Mutating a nanobody against a bacterial EthD domain protein

The binder covers a surface where helices lie beside beta strands on its target, a bacterial EthD domain-containing protein. Hydrophobic and charged side chains share this surface. Every structure and binding outcome here is computed, and none is measured.

Target sequence: MTEVKGFKHVGLLTKKKDQSFDDFVEHWKEIHTAITLKLPGLRAYVLNPIDRRVYPDSPIDGFSELWFDSLEDAVAAFDSPIGKAAFIDVPNFVDTVAVTYVTEIKKL

Starting nanobody (VHH): EVQLVESGGGVVQPGGSLRLSCAASGFTLGAYNVYWYRQAAGIERELIAAIIRGGITKYVDSVKGRFTISRDNSENTMYLQMNSLRAEDTGLYYCARSDTWSGPRPDESDFLSWGQGTLVTVSS

Modelled complex:
Amino acid sequence: MTEVKGFKHVGLLTKKKDQSFDDFVEHWKEIHTAITLKLPGLRAYVLNPIDRRVYPDSPIDGFSELWFDSLEDAVAAFDSPIGKAAFIDVPNFVDTVAVTYVTEIKKL
Amino acid sequence: EVQLVESGGGVVQPGGSLRLSCAASGFTLGAYNVYWYRQAAGIERELIAAIIRGGITKYVDSVKGRFTISRDNSENTMYLQMNSLRAEDTGLYYCARSDTWSGPRPDESDFLSWGQGTLVTVSS
Repeated sequence: MTEVKGFKHVGLLTKKKDQSFDDFVEHWKEIHTAITLKLPGLRAYVLNPIDRRVYPDSPIDGFSELWFDSLEDAVAAFDSPIGKAAFIDVPNFVDTVAVTYVTEIKKL
Repeated sequence: EVQLVESGGGVVQPGGSLRLSCAASGFTLGAYNVYWYRQAAGIERELIAAIIRGGITKYVDSVKGRFTISRDNSENTMYLQMNSLRAEDTGLYYCARSDTWSGPRPDESDFLSWGQGTLVTVSS
């Protein structure tokens, strides 16, 4: 029996076409993260740039993981002034973002 | 079952006001990018207004200052307040949702669901 407490926002990202992968990661890691870490109710934040040496043809350039206590808390966080500021920054380094919400099942 | 149901359309004189509603069921509206589109007879649907992630509102130029999009997450409902209505605002108004943002102009192929529409007629 495996159950994991925690509600997670997942964003699947592609970088801007004329931006290098290194610049995409640097903006995400330094500029975007500085905004996102201030989201109300955010419990954890993990950045997952894909390894383009392994997957040169990947349809995504990375995915974000943001933990909240509930869907309602995540929605409220993104509706906040910080959430607005975070999404205003998205077009500076992201071409597309697809969002889903998951319930984490941790096995180890 | 996932549904979007528009309401609040009707006949109004130029300069009048209407408030459209888009009631969502089977999903949490606040978790999605949500849109109002309008379709006049013989014309492709056009984007009117959106609430995207971050609560960011967008409007087409022809409705700025006259229309206000809003969302009430506790009622799972989106609204379009339409003021100073004009004859060219006549059309079928649809709401739509997407889990994907792909730039300033949304790609309608990413839209997950649409309502059936509510008719707005502006005539004297």

Residues are numbered sequentially along each chain, without an antibody numbering scheme. Each trial mutates the parent, meaning the best design so far.

Trial 1. Problem: Binder Gly30, in CDR1, grazes the target's helical Val75. Would G30F likely compromise the binder's hold? Solution: Yes, the predicted hold weakens, and the parent stays. The variant has no reliable placement on the target. A phenyl ring may be too bulky this close to the helix.

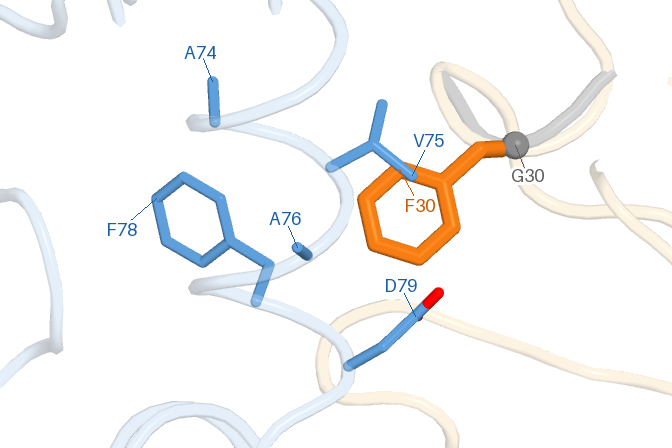
G30F laid onto the parent's pose, with the old residue gray, the new one orange and target residues, including Val75, Phe78 and Asp79, blue. The close-ups each come from a single predicted structure, whose polar contacts are dashed; the description keeps to bonds found in a majority of the models.

Trial 2. Problem: Binder Gly103, in CDR3, lightly touches target Asp95. After G103R, how well does this binder bind? Solution: Probably far less well than before, so the mutation is dropped. Arginine could in principle pair with the aspartate, but no dependable complex emerges to show such a pairing or explain the loss.

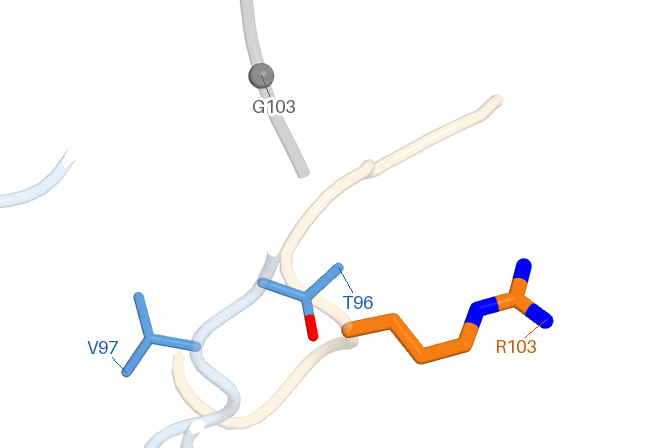
G103R overlaid on the parent's pose beside target Thr96 and Val97.

Trial 3. Problem: Binder Trp101, in CDR3, rests against target Phe87, Val90, Pro91 and Val97, and shares a backbone hydrogen bond with that last residue. Should W101Y be considered a downgrade from the parent? Solution: Yes, a predicted downgrade, and tryptophan stays. The variant's position is uncertain. The smaller, more polar tyrosine probably covers this hydrophobic patch less fully.

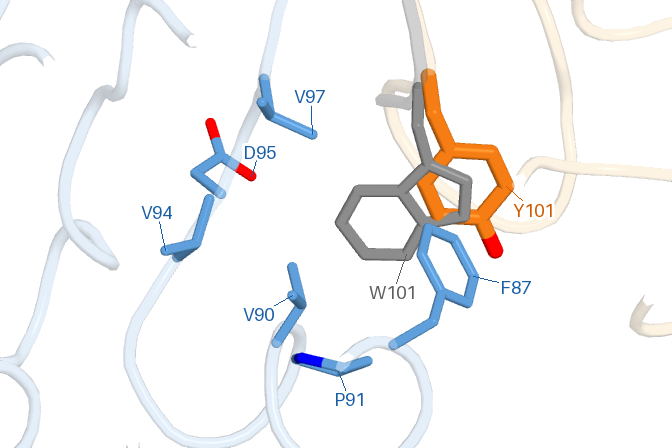
W101Y with target Phe87, Val90, Pro91 and Val97.

Trial 4. Problem: Binder Arg53, in CDR2, lies against target Phe87 and Val99 and hydrogen-bonds to target Tyr101. Any binding penalty from R53L? Solution: Yes, a large predicted penalty, so arginine remains. No convincing bound arrangement appears. Leucine offers hydrophobic surface but lacks arginine's reach and hydrogen-bonding tip, either of which may matter.

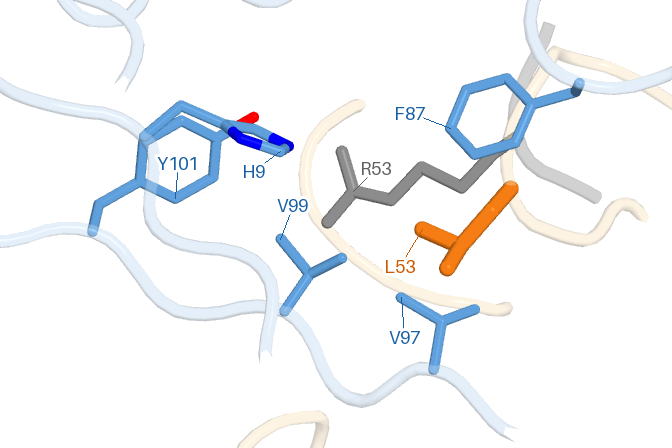
R53L among target His9, Phe87, Val99 and Tyr101.

Trial 5. Problem: Binder Ile56, in CDR2, contacts the target's helical Lys84, Phe87 and Ile88, while binder Asp99, in CDR3, pairs backbone to backbone with target Val99. Would a variant with I56L and D99N outcompete the parent? Solution: Yes, it is predicted to, and it becomes the parent. Leu56 meets the same helical residues. Asn99 keeps the backbone pairing and adds a hydrogen bond to the backbone of target Val99, although binder Arg53 loses its contact with that valine. An amide can donate a hydrogen bond where a carboxylate cannot, which may explain the gain, but neither mutation is tested alone.

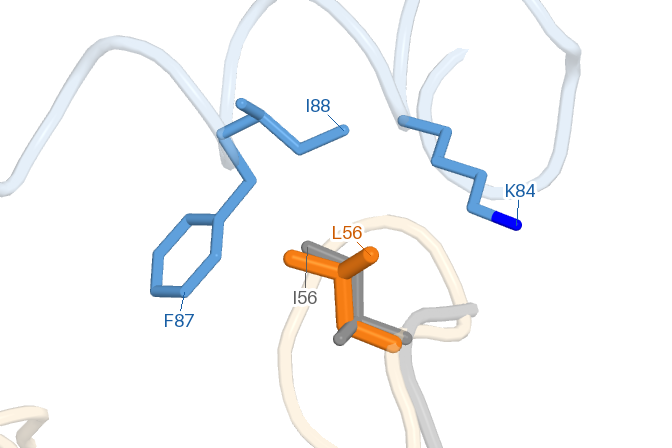
I56L against target Lys84, Phe87 and Ile88.

Trial 6. Problem: Binder Gly30 still only brushes target Val75. Would G30F likely compromise the hold of this parent? Solution: Yes, the predicted hold is much weaker, and the mutation is discarded. Again the binder cannot be placed with confidence, suggesting that the changes in the other loops make no room for the ring.

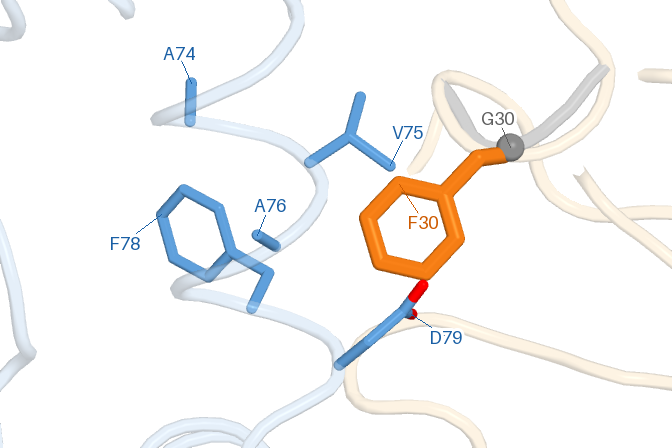
G30F superimposed on the parent's pose near target Ala74, Val75 and Asp79.

Trial 7. Problem: Binder Thr100, in CDR3, leans on Ala98 in a target strand, and binder Gly30 skims target Val75. After G30F and T100I together, how well does this binder bind? Solution: Probably much less well, and neither is kept. There are no trustworthy contacts to inspect. Because G30F alone already fares very badly in this parent, the trial says little about isoleucine.

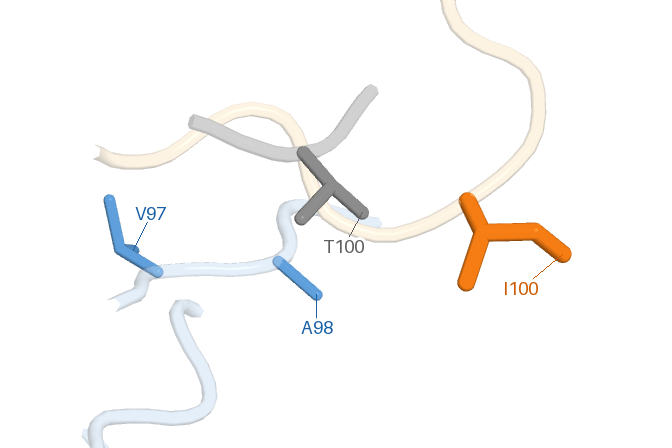
T100I laid onto the parent's pose beside target Val97 and Ala98.

Trial 8. Problem: Binder Asn99 hydrogen-bonds to the backbone of target Val99. Binder Trp101 touches target Phe87, Val90, Pro91, Asp95 and Val97, pairing with the last through its backbone. We would like to know whether N99I with W101V counts as a downgrade. Solution: Yes, a steep predicted downgrade, so the parent stands. The modelled complex is unreliable. Isoleucine has no amide and valine is far smaller than tryptophan, so either mutation could be responsible.

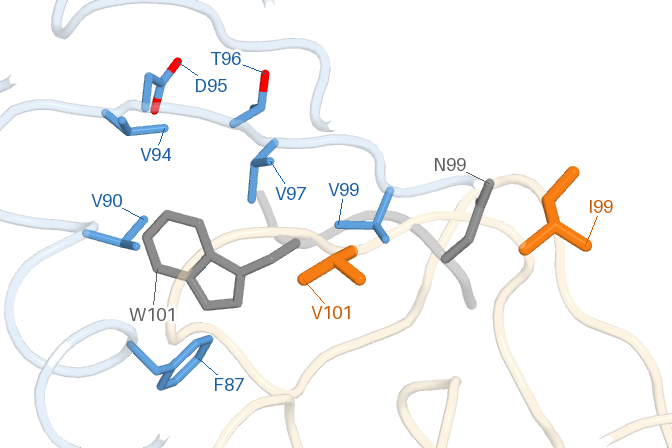
W101V and N99I with target Phe87, Val90, Val97 and Val99.

Trial 9. Problem: Binder Leu56 sits on target Lys84, Phe87 and Ile88, and binder Trp101 spans the patch from target Phe87 to Val97. Any binding penalty from L56Y with W101L? Solution: Yes, a heavy one is predicted, and both are dropped. No clear binding position emerges. Loss of the broad indole ring is a likely cause, consistent with trial 3, though tyrosine might also crowd the helix.

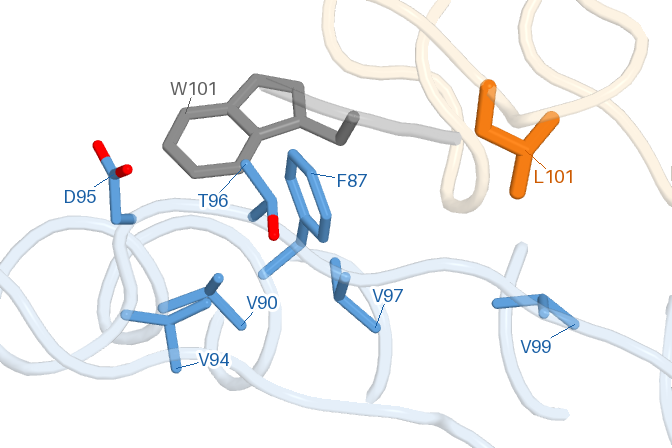
W101L overlaid on the parent's pose near target Phe87, Val90 and Val97.

Trial 10. Problem: Binder Gly54, in CDR2, makes glancing contact with the target's helical Phe78, Gly83, Lys84 and Phe87. Would the G54Y variant outcompete the parent? Solution: No, it is predicted to lose by a wide margin, and glycine stays. The variant finds no convincing seat. The loop probably runs too close to the target here to admit a ring.

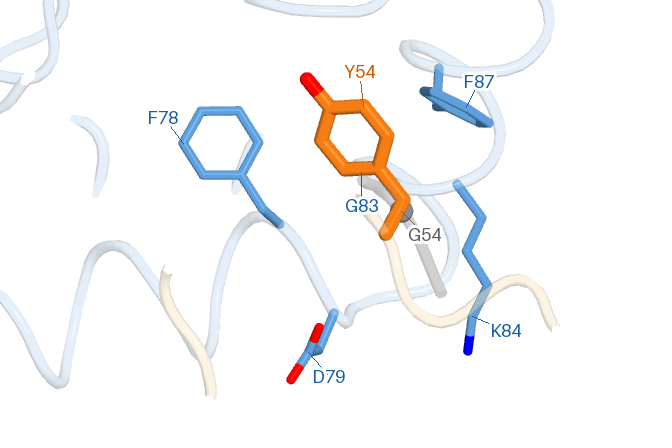
G54Y among target Phe78, Gly83, Lys84 and Phe87.

Trial 11. Problem: In the parent carrying I56L and D99N, binder Gly103 just reaches target Asp95. Would G103R likely compromise the hold? Solution: Yes, severely, according to the prediction, and the parent is unchanged. The placement is again too uncertain for contacts to explain the result.

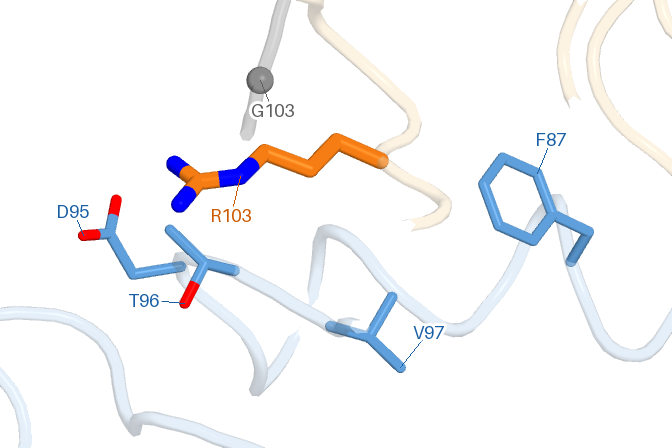
G103R superimposed on the parent's pose near target Asp95, Thr96 and Val97.

Trial 12. Problem: Binder Asn33, in CDR1, has no consistent contact with the target. After N33F, how well does this binder bind? Solution: Probably far better than before, and the variant becomes the parent. Phe33 settles against target Phe87 and Val99, while binder Leu56 gives up its contact with Phe87. The likely benefit is that an aromatic ring, replacing an unengaged polar group, buries hydrophobic surface between a target helix and strand.

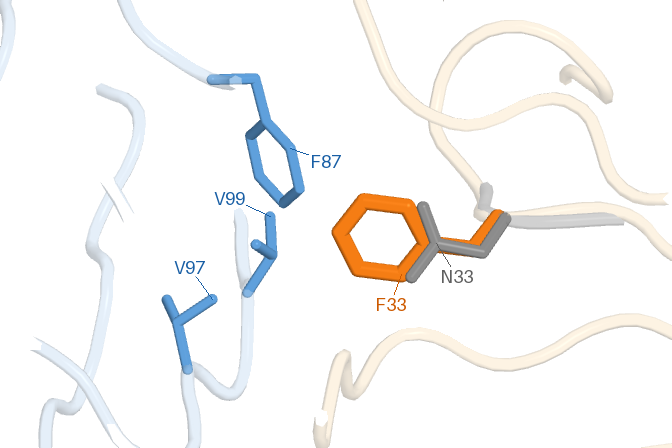
N33F with target Phe87, Val97 and Val99.

Trial 13. Problem: Binder Ala31, in CDR1, lightly meets target Leu71, Val75 and Tyr101. Should A31M be considered a downgrade? Solution: Yes, a large predicted downgrade, and alanine stays. Met31 packs against those same target residues, so the contacts alone do not explain the loss. Fitting in the longer side chain may strain the loop.

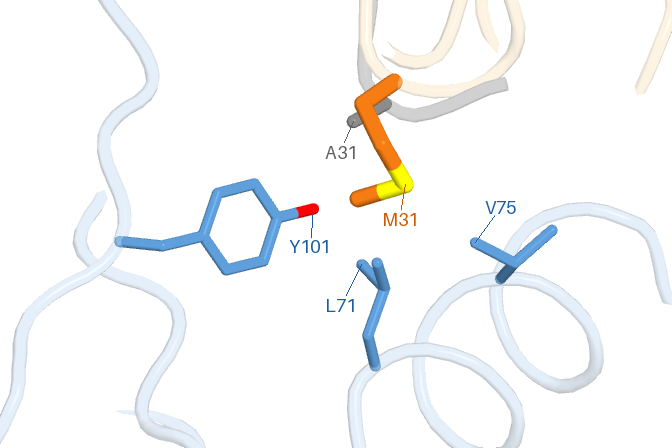
A31M against target Leu71, Val75 and Tyr101.

Trial 14. Problem: Binder Gly30 remains in faint contact with target Val75. Any binding penalty from G30M? Solution: Yes, a penalty is predicted, and the mutation is set aside. Met30 reaches target Leu71, Glu72 and Val75, but binder Phe33 loses target Val99, and the binder's framework Asn73 loses its hydrogen bond to target Asp79. Bulk here seems to push the binder away from useful contacts, which would also fit the G30F results.

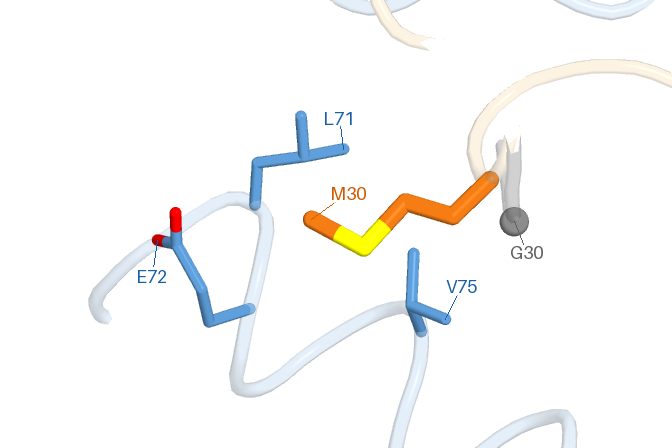
G30M beside target Leu71, Glu72 and Val75.

Trial 15. Problem: The parent now includes N33F, and its Gly103 still grazes target Asp95. Would the G103R variant outcompete it? Solution: Yes, it is predicted to, and the mutation is carried forward. Arg103 lies against target Lys16, Pro91 and Asp95, forming both a salt bridge and a backbone hydrogen bond with the aspartate. This parent differs from that of trial 11 only by N33F, so the benefit depends on that mutation. Perhaps binder Phe33 steadies the complex enough for arginine to reach its partner.

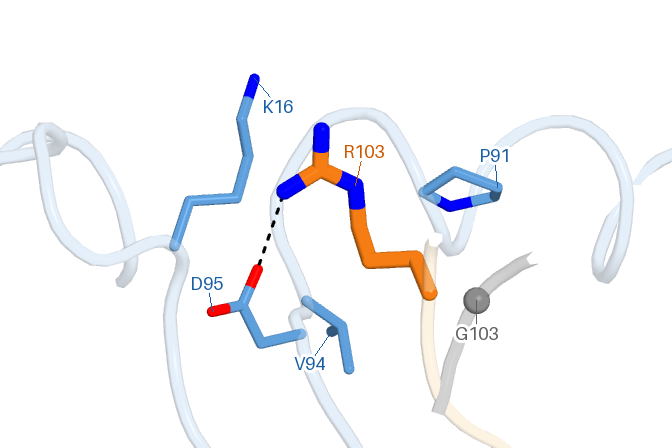
G103R with target Lys16, Pro91, Val94 and Asp95.

Trial 16. Problem: Binder Gly54 now shares a backbone hydrogen bond with target Phe78. Would G54E likely compromise the hold? Solution: Yes, the predicted hold weakens greatly, and glycine is retained. No reliable complex is found. As with tyrosine, lack of room is a plausible cause, and repulsion from nearby target Asp79 may add to it.

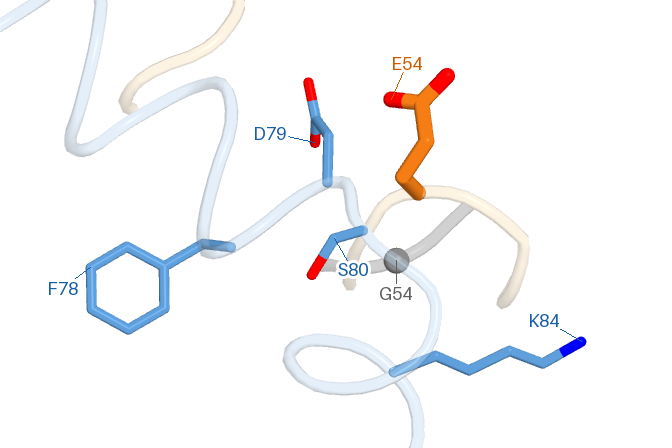
G54E laid onto the parent's pose near target Phe78, Asp79, Ser80 and Lys84.

The best design overall comes from trial 15 and carries N33F, I56L, D99N and G103R. It is predicted to bind far better than the starting nanobody, and its interface is modelled with confidence.

Final sequence: EVQLVESGGGVVQPGGSLRLSCAASGFTLGAYFVYWYRQAAGIERELIAAIIRGGLTKYVDSVKGRFTISRDNSENTMYLQMNSLRAEDTGLYYCARSNTWSRPRPDESDFLSWGQGTLVTVSS

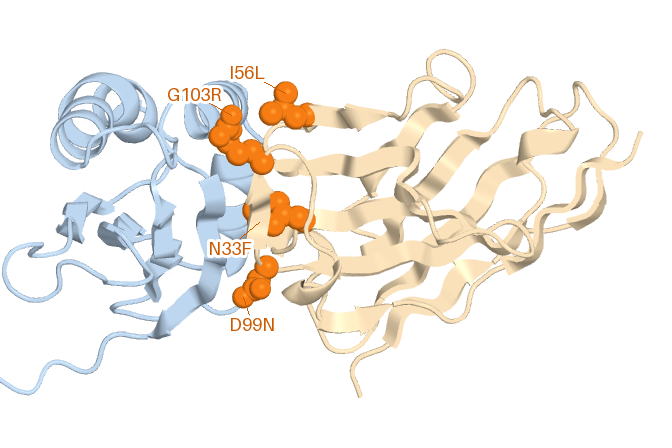
The whole final complex, with the target pale blue, the binder pale orange and the side chains that differ from the start as orange spheres.

What does this target want from a binder? The predictions favor hydrophobic cover around target Phe87, supplied in the final design by binder Phe33, Ile52, Arg53, Leu56 and Trp101. Aromatic rings suit the span from helix to strand: phenylalanine at binder position 33 gives the largest predicted gain, and every variant lacking Trp101 fares worse. At binder position 53, the long, polar arginine is favored over leucine, and it ends up hydrogen-bonded to target His9.

Along the target's strand, the predictions favor backbone pairing of binder Asn99, Trp101 and Arg103 with target Val99, Val97 and Asp95, respectively. Asn99 is supported only jointly with Leu56, and the positive charge of Arg103 only once Phe33 is present. The binder's framework Arg71 and Asn73 engage target Asp79, though no trial mutates them.

The predictions disfavor bulk at binder Gly30, Ala31 and Gly54, where the loops approach the target's helices. These positions are best kept small, even when a larger side chain would touch more of the target.